A nanobody against a DUF4258 domain-containing protein from Lentibacillus

Target sequence: MIKYFQRNNWKGNVKGKGDKKLDILKTIKKNIITGKWWFSAHALKKCDEREIDIEKLVISLIEGEIIEDYPDDPRGHSCLILSYIKNQSVHTVCAIKDGSAIFITAYYPEPLNG

Starting nanobody, numbered sequentially like the target: EVQLLESGGGLVQPGGSLRLSCAASGRTDSIRGMAWFRQAPGKERELVSEIFGDDSTNYADSVKGRFTISRDNSKNTLYLQMNSLKPEDTAVYYCNAQLGGYPGGENYWGQGTLVTVSS

Predicted starting complex, target first:
Amino acid sequence: MIKYFQRNNWKGNVKGKGDKKLDILKTIKKNIITGKWWFSAHALKKCDEREIDIEKLVISLIEGEIIEDYPDDPRGHSCLILSYIKNQSVHTVCAIKDGSAIFITAYYPEPLNG
Amino acid sequence: EVQLLESGGGLVQPGGSLRLSCAASGRTDSIRGMAWFRQAPGKERELVSEIFGDDSTNYADSVKGRFTISRDNSKNTLYLQMNSLKPEDTAVYYCNAQLGGYPGGENYWGQGTLVTVSS
Repeated sequence: MIKYFQRNNWKGNVKGKGDKKLDILKTIKKNIITGKWWFSAHALKKCDEREIDIEKLVISLIEGEIIEDYPDDPRGHSCLILSYIKNQSVHTVCAIKDGSAIFITAYYPEPLNG
Repeated sequence: EVQLLESGGGLVQPGGSLRLSCAASGRTDSIRGMAWFRQAPGKERELVSEIFGDDSTNYADSVKGRFTISRDNSKNTLYLQMNSLKPEDTAVYYCNAQLGGYPGGENYWGQGTLVTVSS
């Protein structure tokens, strides 16, 4: 009823429903470039067992693409990223935790035309 | 440049408890996460539990509800409280620390501490 109420209209639209996937990928790539990343103990073990070169993997993720989104992961929102090491496709589960990228696991996917 | 020293292992009866400690020294401010692994005779080393910088945790299914990972940042020490111990928990337990950033993916291991659960 009062004319003084108009000074704070910022209850506005929450934008970016589809932008969440894009935002997490951009954040992961930024964190890789700025050195704010690490591997979980599980991921390090799996990379060793699967003979995935972790240095080359991290570099490959800079050009990676999100292929699945896991908002309900118990460790927080995570996603599956596709990237390539020397033309070999690799899947990496990544999340943002406490402002840094964390790599949860990685594997070579089954060939589709194998 | 990170050293990890485990302690607290020993012989315990089934149903008993032990608390493992892992003292970290060196460049401990570069540690992003820590974990406990174990290796039983004739088996592959397996992840038991890990803790992240925000204190969130992960547990192997075989230890959920019995083991608790924690840390004391003021002492740079990781703990594993092991309750309701079973003979299949017998293993050498290893502390692991993950460092982030470039030059990429460094992690460090302790020498291990033996836990034997036997009557």

All structures and outcomes here were computed, and none has been tested by experiment.

The first mutant changed the nanobody's CDR2, S to Y at position 56 and N to D at 58. S56 had hydrogen-bonded to target K97, while N58 grazed target R75. On this prediction, the pair would make binding weaker, so the starting design remained the baseline. The mutant could not be placed reliably on the target. Losing the serine's hydrogen bond may have mattered, but the two changes could not be separated.

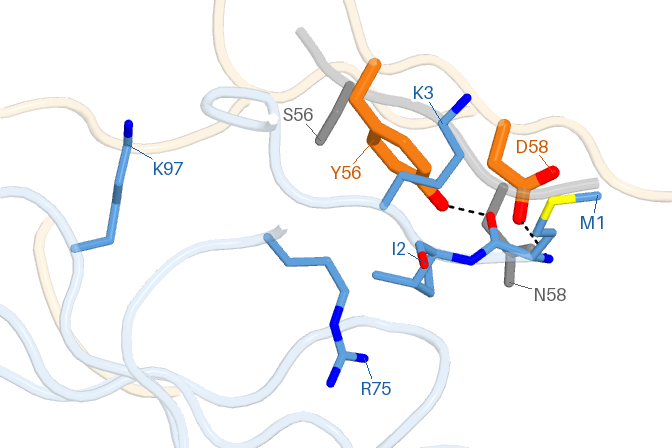
S56Y and N58D with target R75 and K97, showing old side chains in gray, new ones in orange and target residues in blue. Each close-up shows one of several predicted models, with close polar atoms joined by dashes; the discussion ignores those that don't recur across predictions.

In CDR3, Q to R at position 98 came with N to S at 107. Q98 had rested against target W38, and N107 had brushed target L44. The mutant was predicted to grip less firmly than the baseline and was dropped. Its placement was uncertain; arginine's length and charge may have suited the space beside the tryptophan poorly.

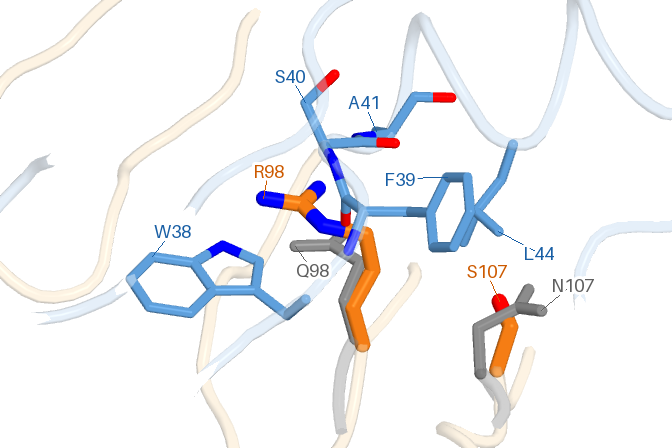
Q98R and N107S laid onto the earlier pose, with target W38, A41 and L44.

Two CDR3 glycines were replaced next, G to F at position 101 and G to V at 105. G101 had shared a backbone hydrogen bond with target W37, and G105 lay loosely against target W37 and I54. Affinity was estimated to be lower than the baseline's, and no dependable binding geometry emerged. Glycine permits close approaches and unusual backbone angles, which the larger residues may have prevented.

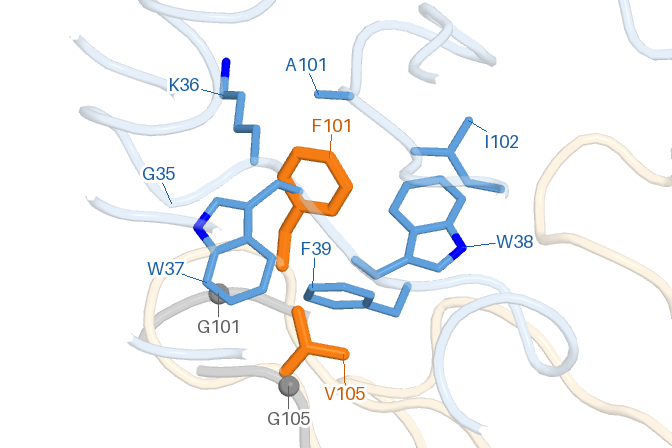
G101F and G105V laid onto the earlier pose, with target G35, W37 and W38.

Another mutant combined S to R at position 56 with N to G at 107, replacing the hydrogen-bond partner of target K97 and a marginal neighbour of target L44. On this prediction, binding would weaken, and the baseline stood. The complex was poorly defined, though a positive side chain near target K97 and R75 could plausibly have been repelled.

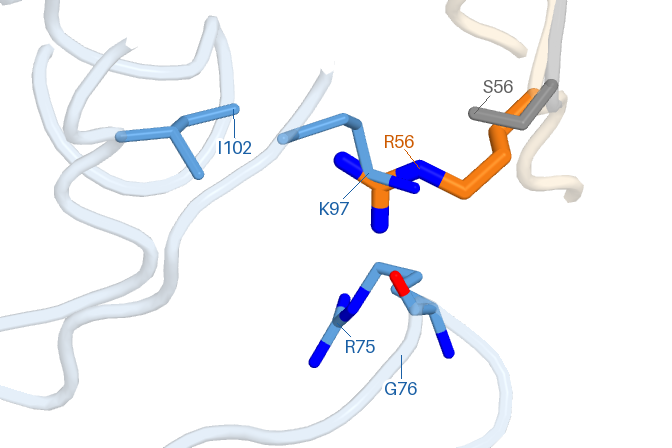
S56R laid onto the earlier pose, with target R75 and K97.

Q to R at position 98 was then paired with G to S at 105. The glutamine had leaned on target W38, and the glycine had skimmed target W37 and I54. The modelled grip was looser than the baseline's, with no settled orientation. Each position had now featured in another loss, so either change could have been responsible.

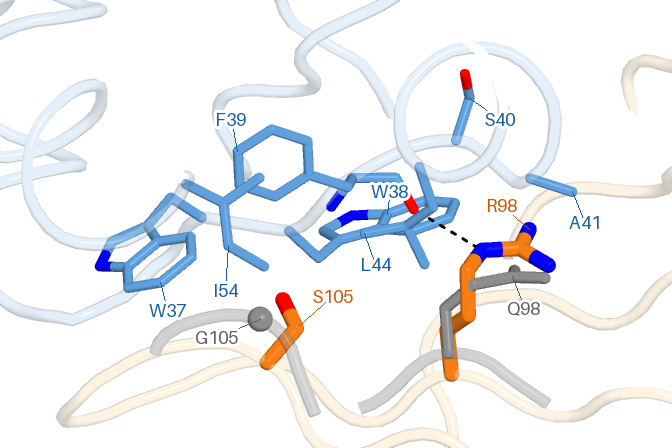
Q98R and G105S with target W37, W38 and I54.

S to I at position 56 came with G to P at 104, in CDR3. S56 had bonded to target K97, while G104 made only glancing contact with target W37 and I54. Affinity was estimated to be far higher, and this mutant became the baseline. I56 lay against target R75 and K97, and P104 nestled among target W37, I54, E55 and V58. The salt bridge to target K97 passed from nanobody D54 to D55, and nanobody Y102 left target G35. Proline probably filled a largely nonpolar patch while stiffening the loop, although isoleucine may have shared the credit.

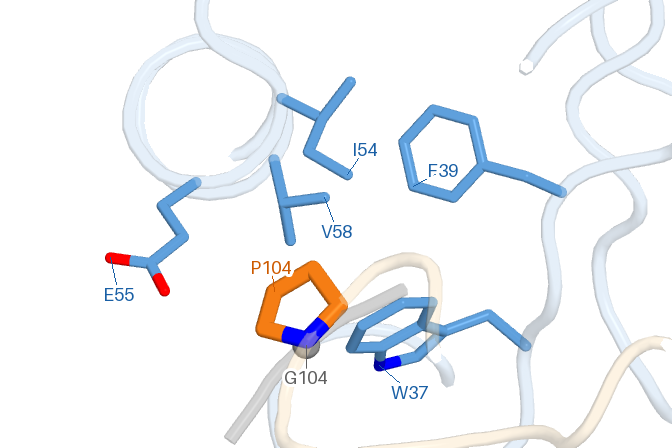
G104P with target W37, I54, E55 and V58.

The next changes were I to T at position 56 and P to G at 104, replacing the residues that met target R75 and K97 and the patch around target W37. On this prediction, they would make binding much weaker, and both were discarded. No reliable complex formed in the model. The result fitted a role for proline's ring and rigidity, but again both positions had changed together.

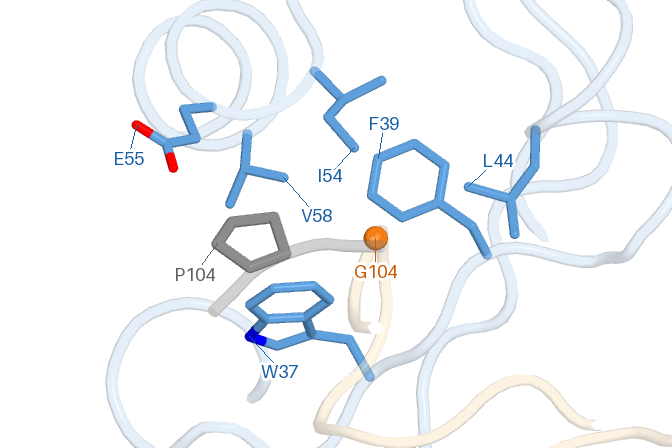
P104G laid onto the earlier pose, with target W37, I54, E55 and V58.

Y to F at position 102 accompanied G to D at 105, both in CDR3. Y102 had pressed against target W37, and G105 had lightly touched target W37, F39, L44 and I54. The mutant was predicted to hold the target far less firmly than the baseline, and its placement was unresolved. Phenylalanine kept the aromatic ring, so a charge amid nonpolar residues was the more obvious suspect, though the missing hydroxyl might also have counted.

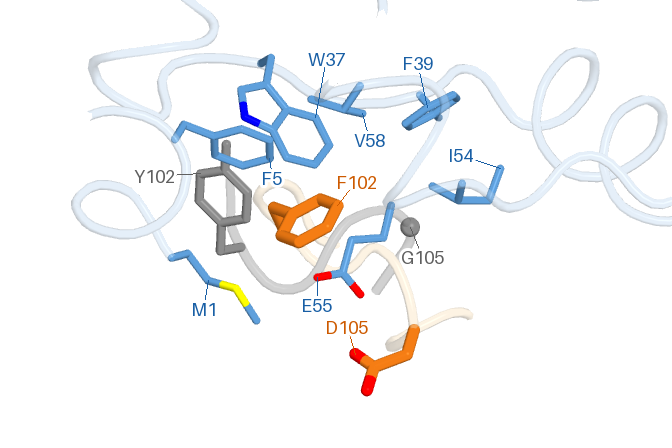
Y102F and G105D with target W37, F39 and I54.

Q to R at position 98 was tried with G to S at 100. Q98 now sat against target S40 and A41, while G100 skirted target G35, W37 and W38. Estimated affinity fell far below the baseline's, and no trustworthy arrangement was found. Arginine at 98 had now appeared in losses with three different partners, which suggested a poor fit without isolating it.

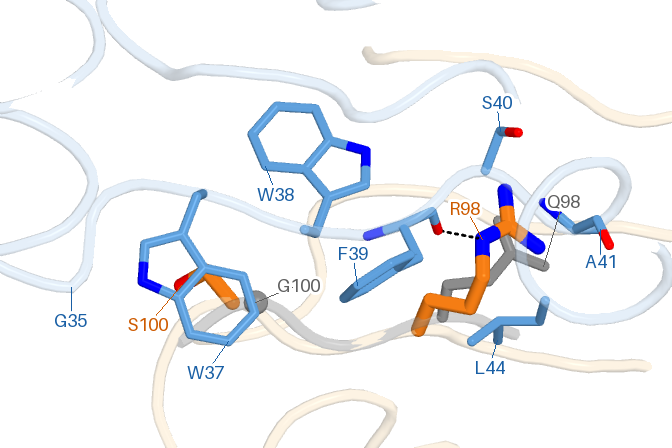
Q98R and G100S with target W38, S40 and A41.

In CDR2, F to Y at position 52 came with Y to R at 59. F52 had contacted target S40, I102 and I104, whereas Y59 had no lasting contact. On this prediction, binding would be stronger, and both changes entered the baseline. Y52 met target W38, S40 and I102, while R59 stayed clear of the target. Nanobody D55 also settled against target K97 as I56 left it. Tyrosine may have suited this partly polar surface, but an indirect effect of arginine remained possible.

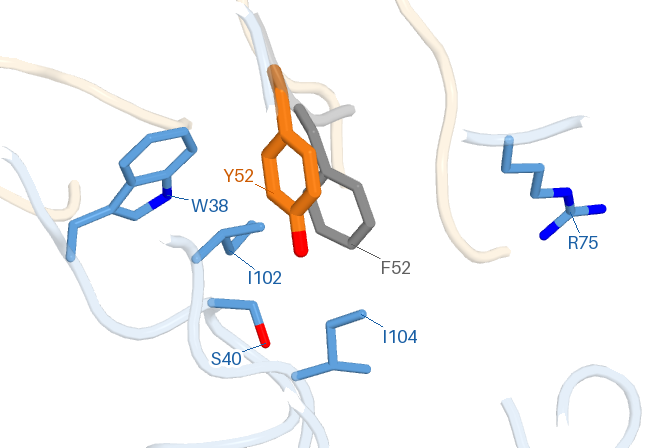
F52Y with target W38, S40, I102 and I104.

G to V at position 101 was combined with Y to F at 102. G101 had bonded to the backbone of target W37; Y102 lay against that tryptophan and hydrogen-bonded to the backbone of target I32. The predicted grip was much weaker than the baseline's, with no clear docking position. Branched valine may have distorted the backbone pairing, and phenylalanine lacked the hydroxyl that probably reached target I32.

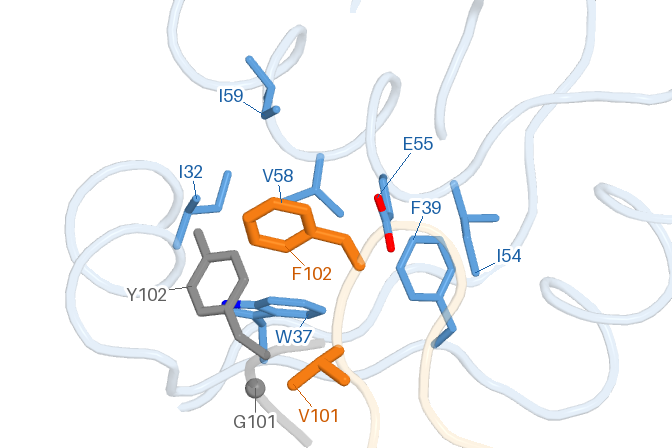
G101V and Y102F laid onto the earlier pose, with target I32 and W37.

Y to W at position 52 came with G to S at 100. The tyrosine had fitted against target W38, S40 and I102, and the glycine had brushed target G35, W37 and W38. Affinity was estimated to be far lower, so the baseline was retained. The geometry was uncertain. Tryptophan may have been too bulky, but serine at 100 had also featured in an earlier large loss.

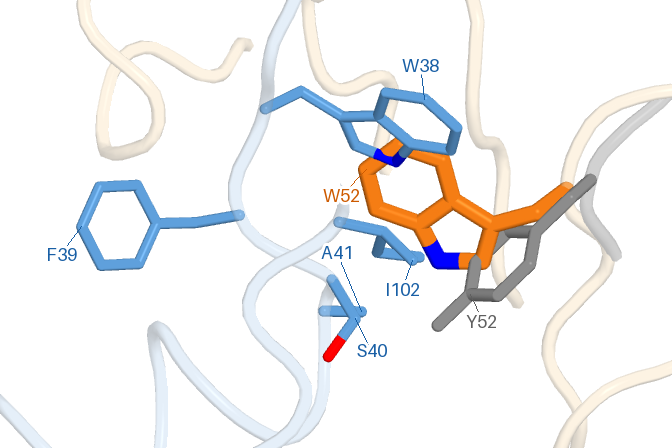
Y52W laid onto the earlier pose, with target W38, S40 and I102.

One CDR2 change, D to G at position 55, was made alone. D55 had lain against target K97 and formed a salt bridge with it. On this prediction, the change would greatly weaken binding, and it was dropped. The model no longer placed the nanobody with confidence. The loss belonged to this position, probably through removal of the charge pair, perhaps compounded by a floppier loop.

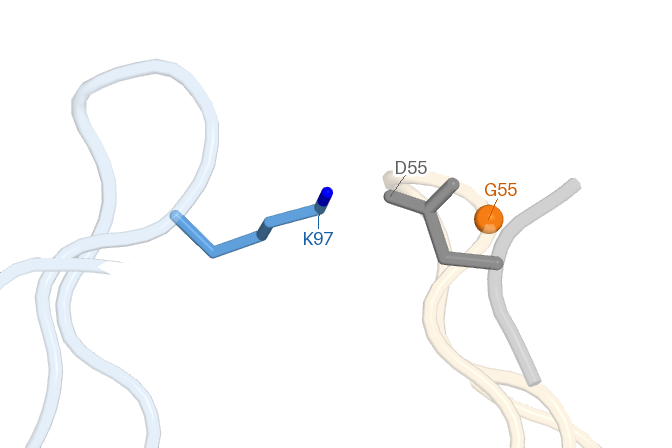
D55G laid onto the earlier pose, with target K97.

N to D at position 58 was also made alone, where asparagine had just reached target H42. The mutant was predicted to grip more firmly and became the baseline. D58 made no persistent contact, but nanobody R59 now rested on target H42, and nanobody Y102 lost its hydrogen bond to target I32. These contacts did not clearly explain the gain, which may have been indirect.

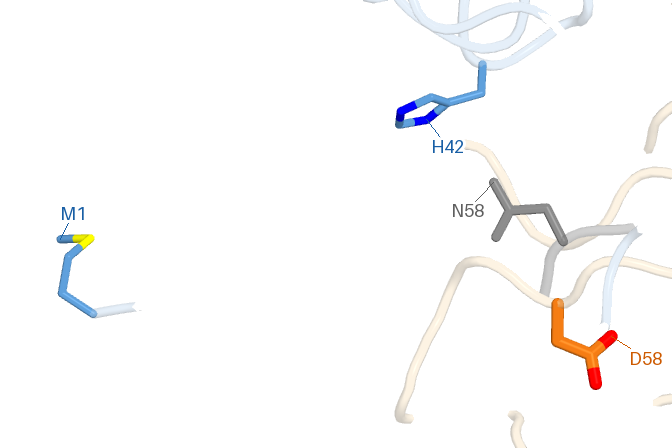
N58D with target H42.

In CDR3, N to V at position 96 was joined by P to L at 104. N96 had grazed target A41, while P104 occupied the patch of target W37, I54, E55 and V58. Estimated affinity was far below the baseline's, and the mutant found no secure placement. Leucine is also nonpolar, so proline's compact shape or backbone restraint may have mattered, unless valine caused the loss.

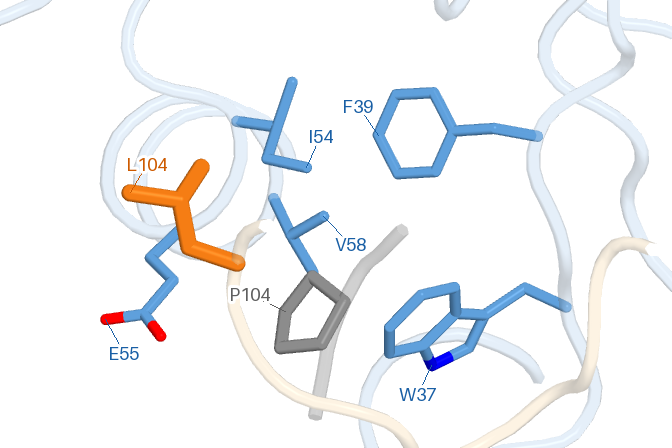
P104L laid onto the earlier pose, with target W37, I54, E55 and V58.

G to E at position 53 came with I to Y at 56. G53 had only brushed target K97, and I56 no longer held a consistent contact. On this prediction, binding would strengthen, and both changes were kept. E53 lightly touched target W38 and S100, while Y56 and Y52 both lay against target R75. Nanobody D54 took back the salt bridge to target K97 from D55, despite nearing the like charge of target D98, and nanobody R59 left target H42. Aromatic rings pair well with arginine, which may explain the gain, although neither change was isolated.

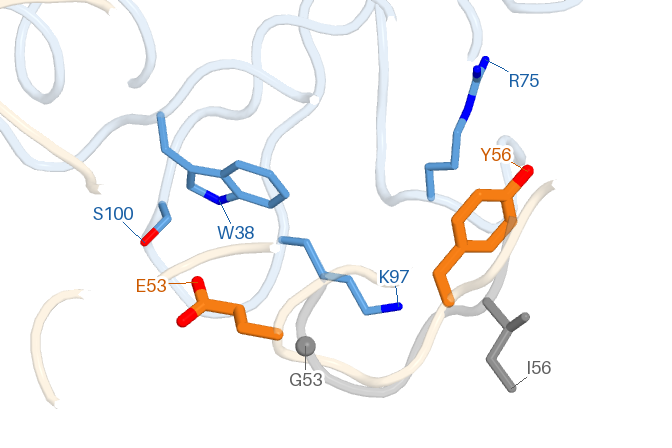
G53E and I56Y with target W38, R75, K97 and S100.

That mutant was the best overall, with a confidently modelled interface and predicted binding far stronger than at the start. It carried Y52, E53, Y56, D58, R59 and P104. Y56 and D58 had lost as a pair in the first mutant, so their value apparently depended on the surrounding sequence.

Final nanobody: EVQLLESGGGLVQPGGSLRLSCAASGRTDSIRGMAWFRQAPGKERELVSEIYEDDYTDRADSVKGRFTISRDNSKNTLYLQMNSLKPEDTAVYYCNAQLGGYPPGENYWGQGTLVTVSS

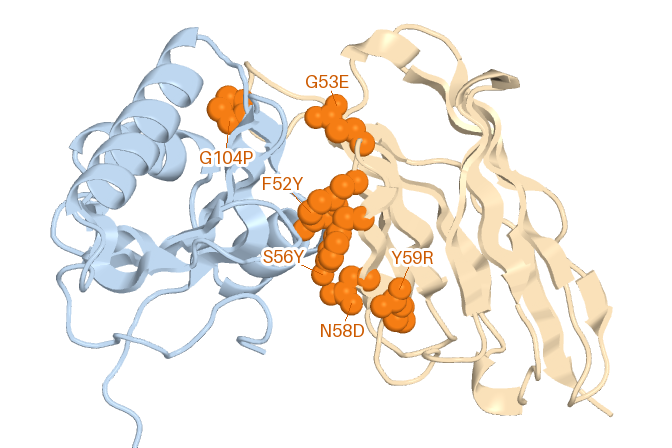
The final complex, with the target in pale blue, the nanobody in pale orange and changed side chains as orange spheres.

The predictions favored a CDR3 fitted closely around target W37: glycine at 101 for backbone pairing, tyrosine at 102 to cover the tryptophan and bond to target I32, and proline at 104 against target W37, I54, E55 and V58. In CDR2 they favored tyrosine at 52 against target W38, S40 and I102, another at 56 beside target R75, and aspartates at 54 and 55, one of them pairing with target K97. Aspartate at 58 helped without a steady contact. Nanobody R32 on target W38, Q98 on target S40 and A41, and framework F37, L47 and CDR2 E50 around target A41 supported the interface, though of these only Q98 was varied.

The predictions disfavored removing the aspartate at 55. On the less certain evidence of paired changes, they also argued against enlarging the nanobody's glycines at 100, 101 and 105, placing arginine at 56 or 98 or tryptophan at 52, and giving up the hydroxyl at 102 or the proline at 104.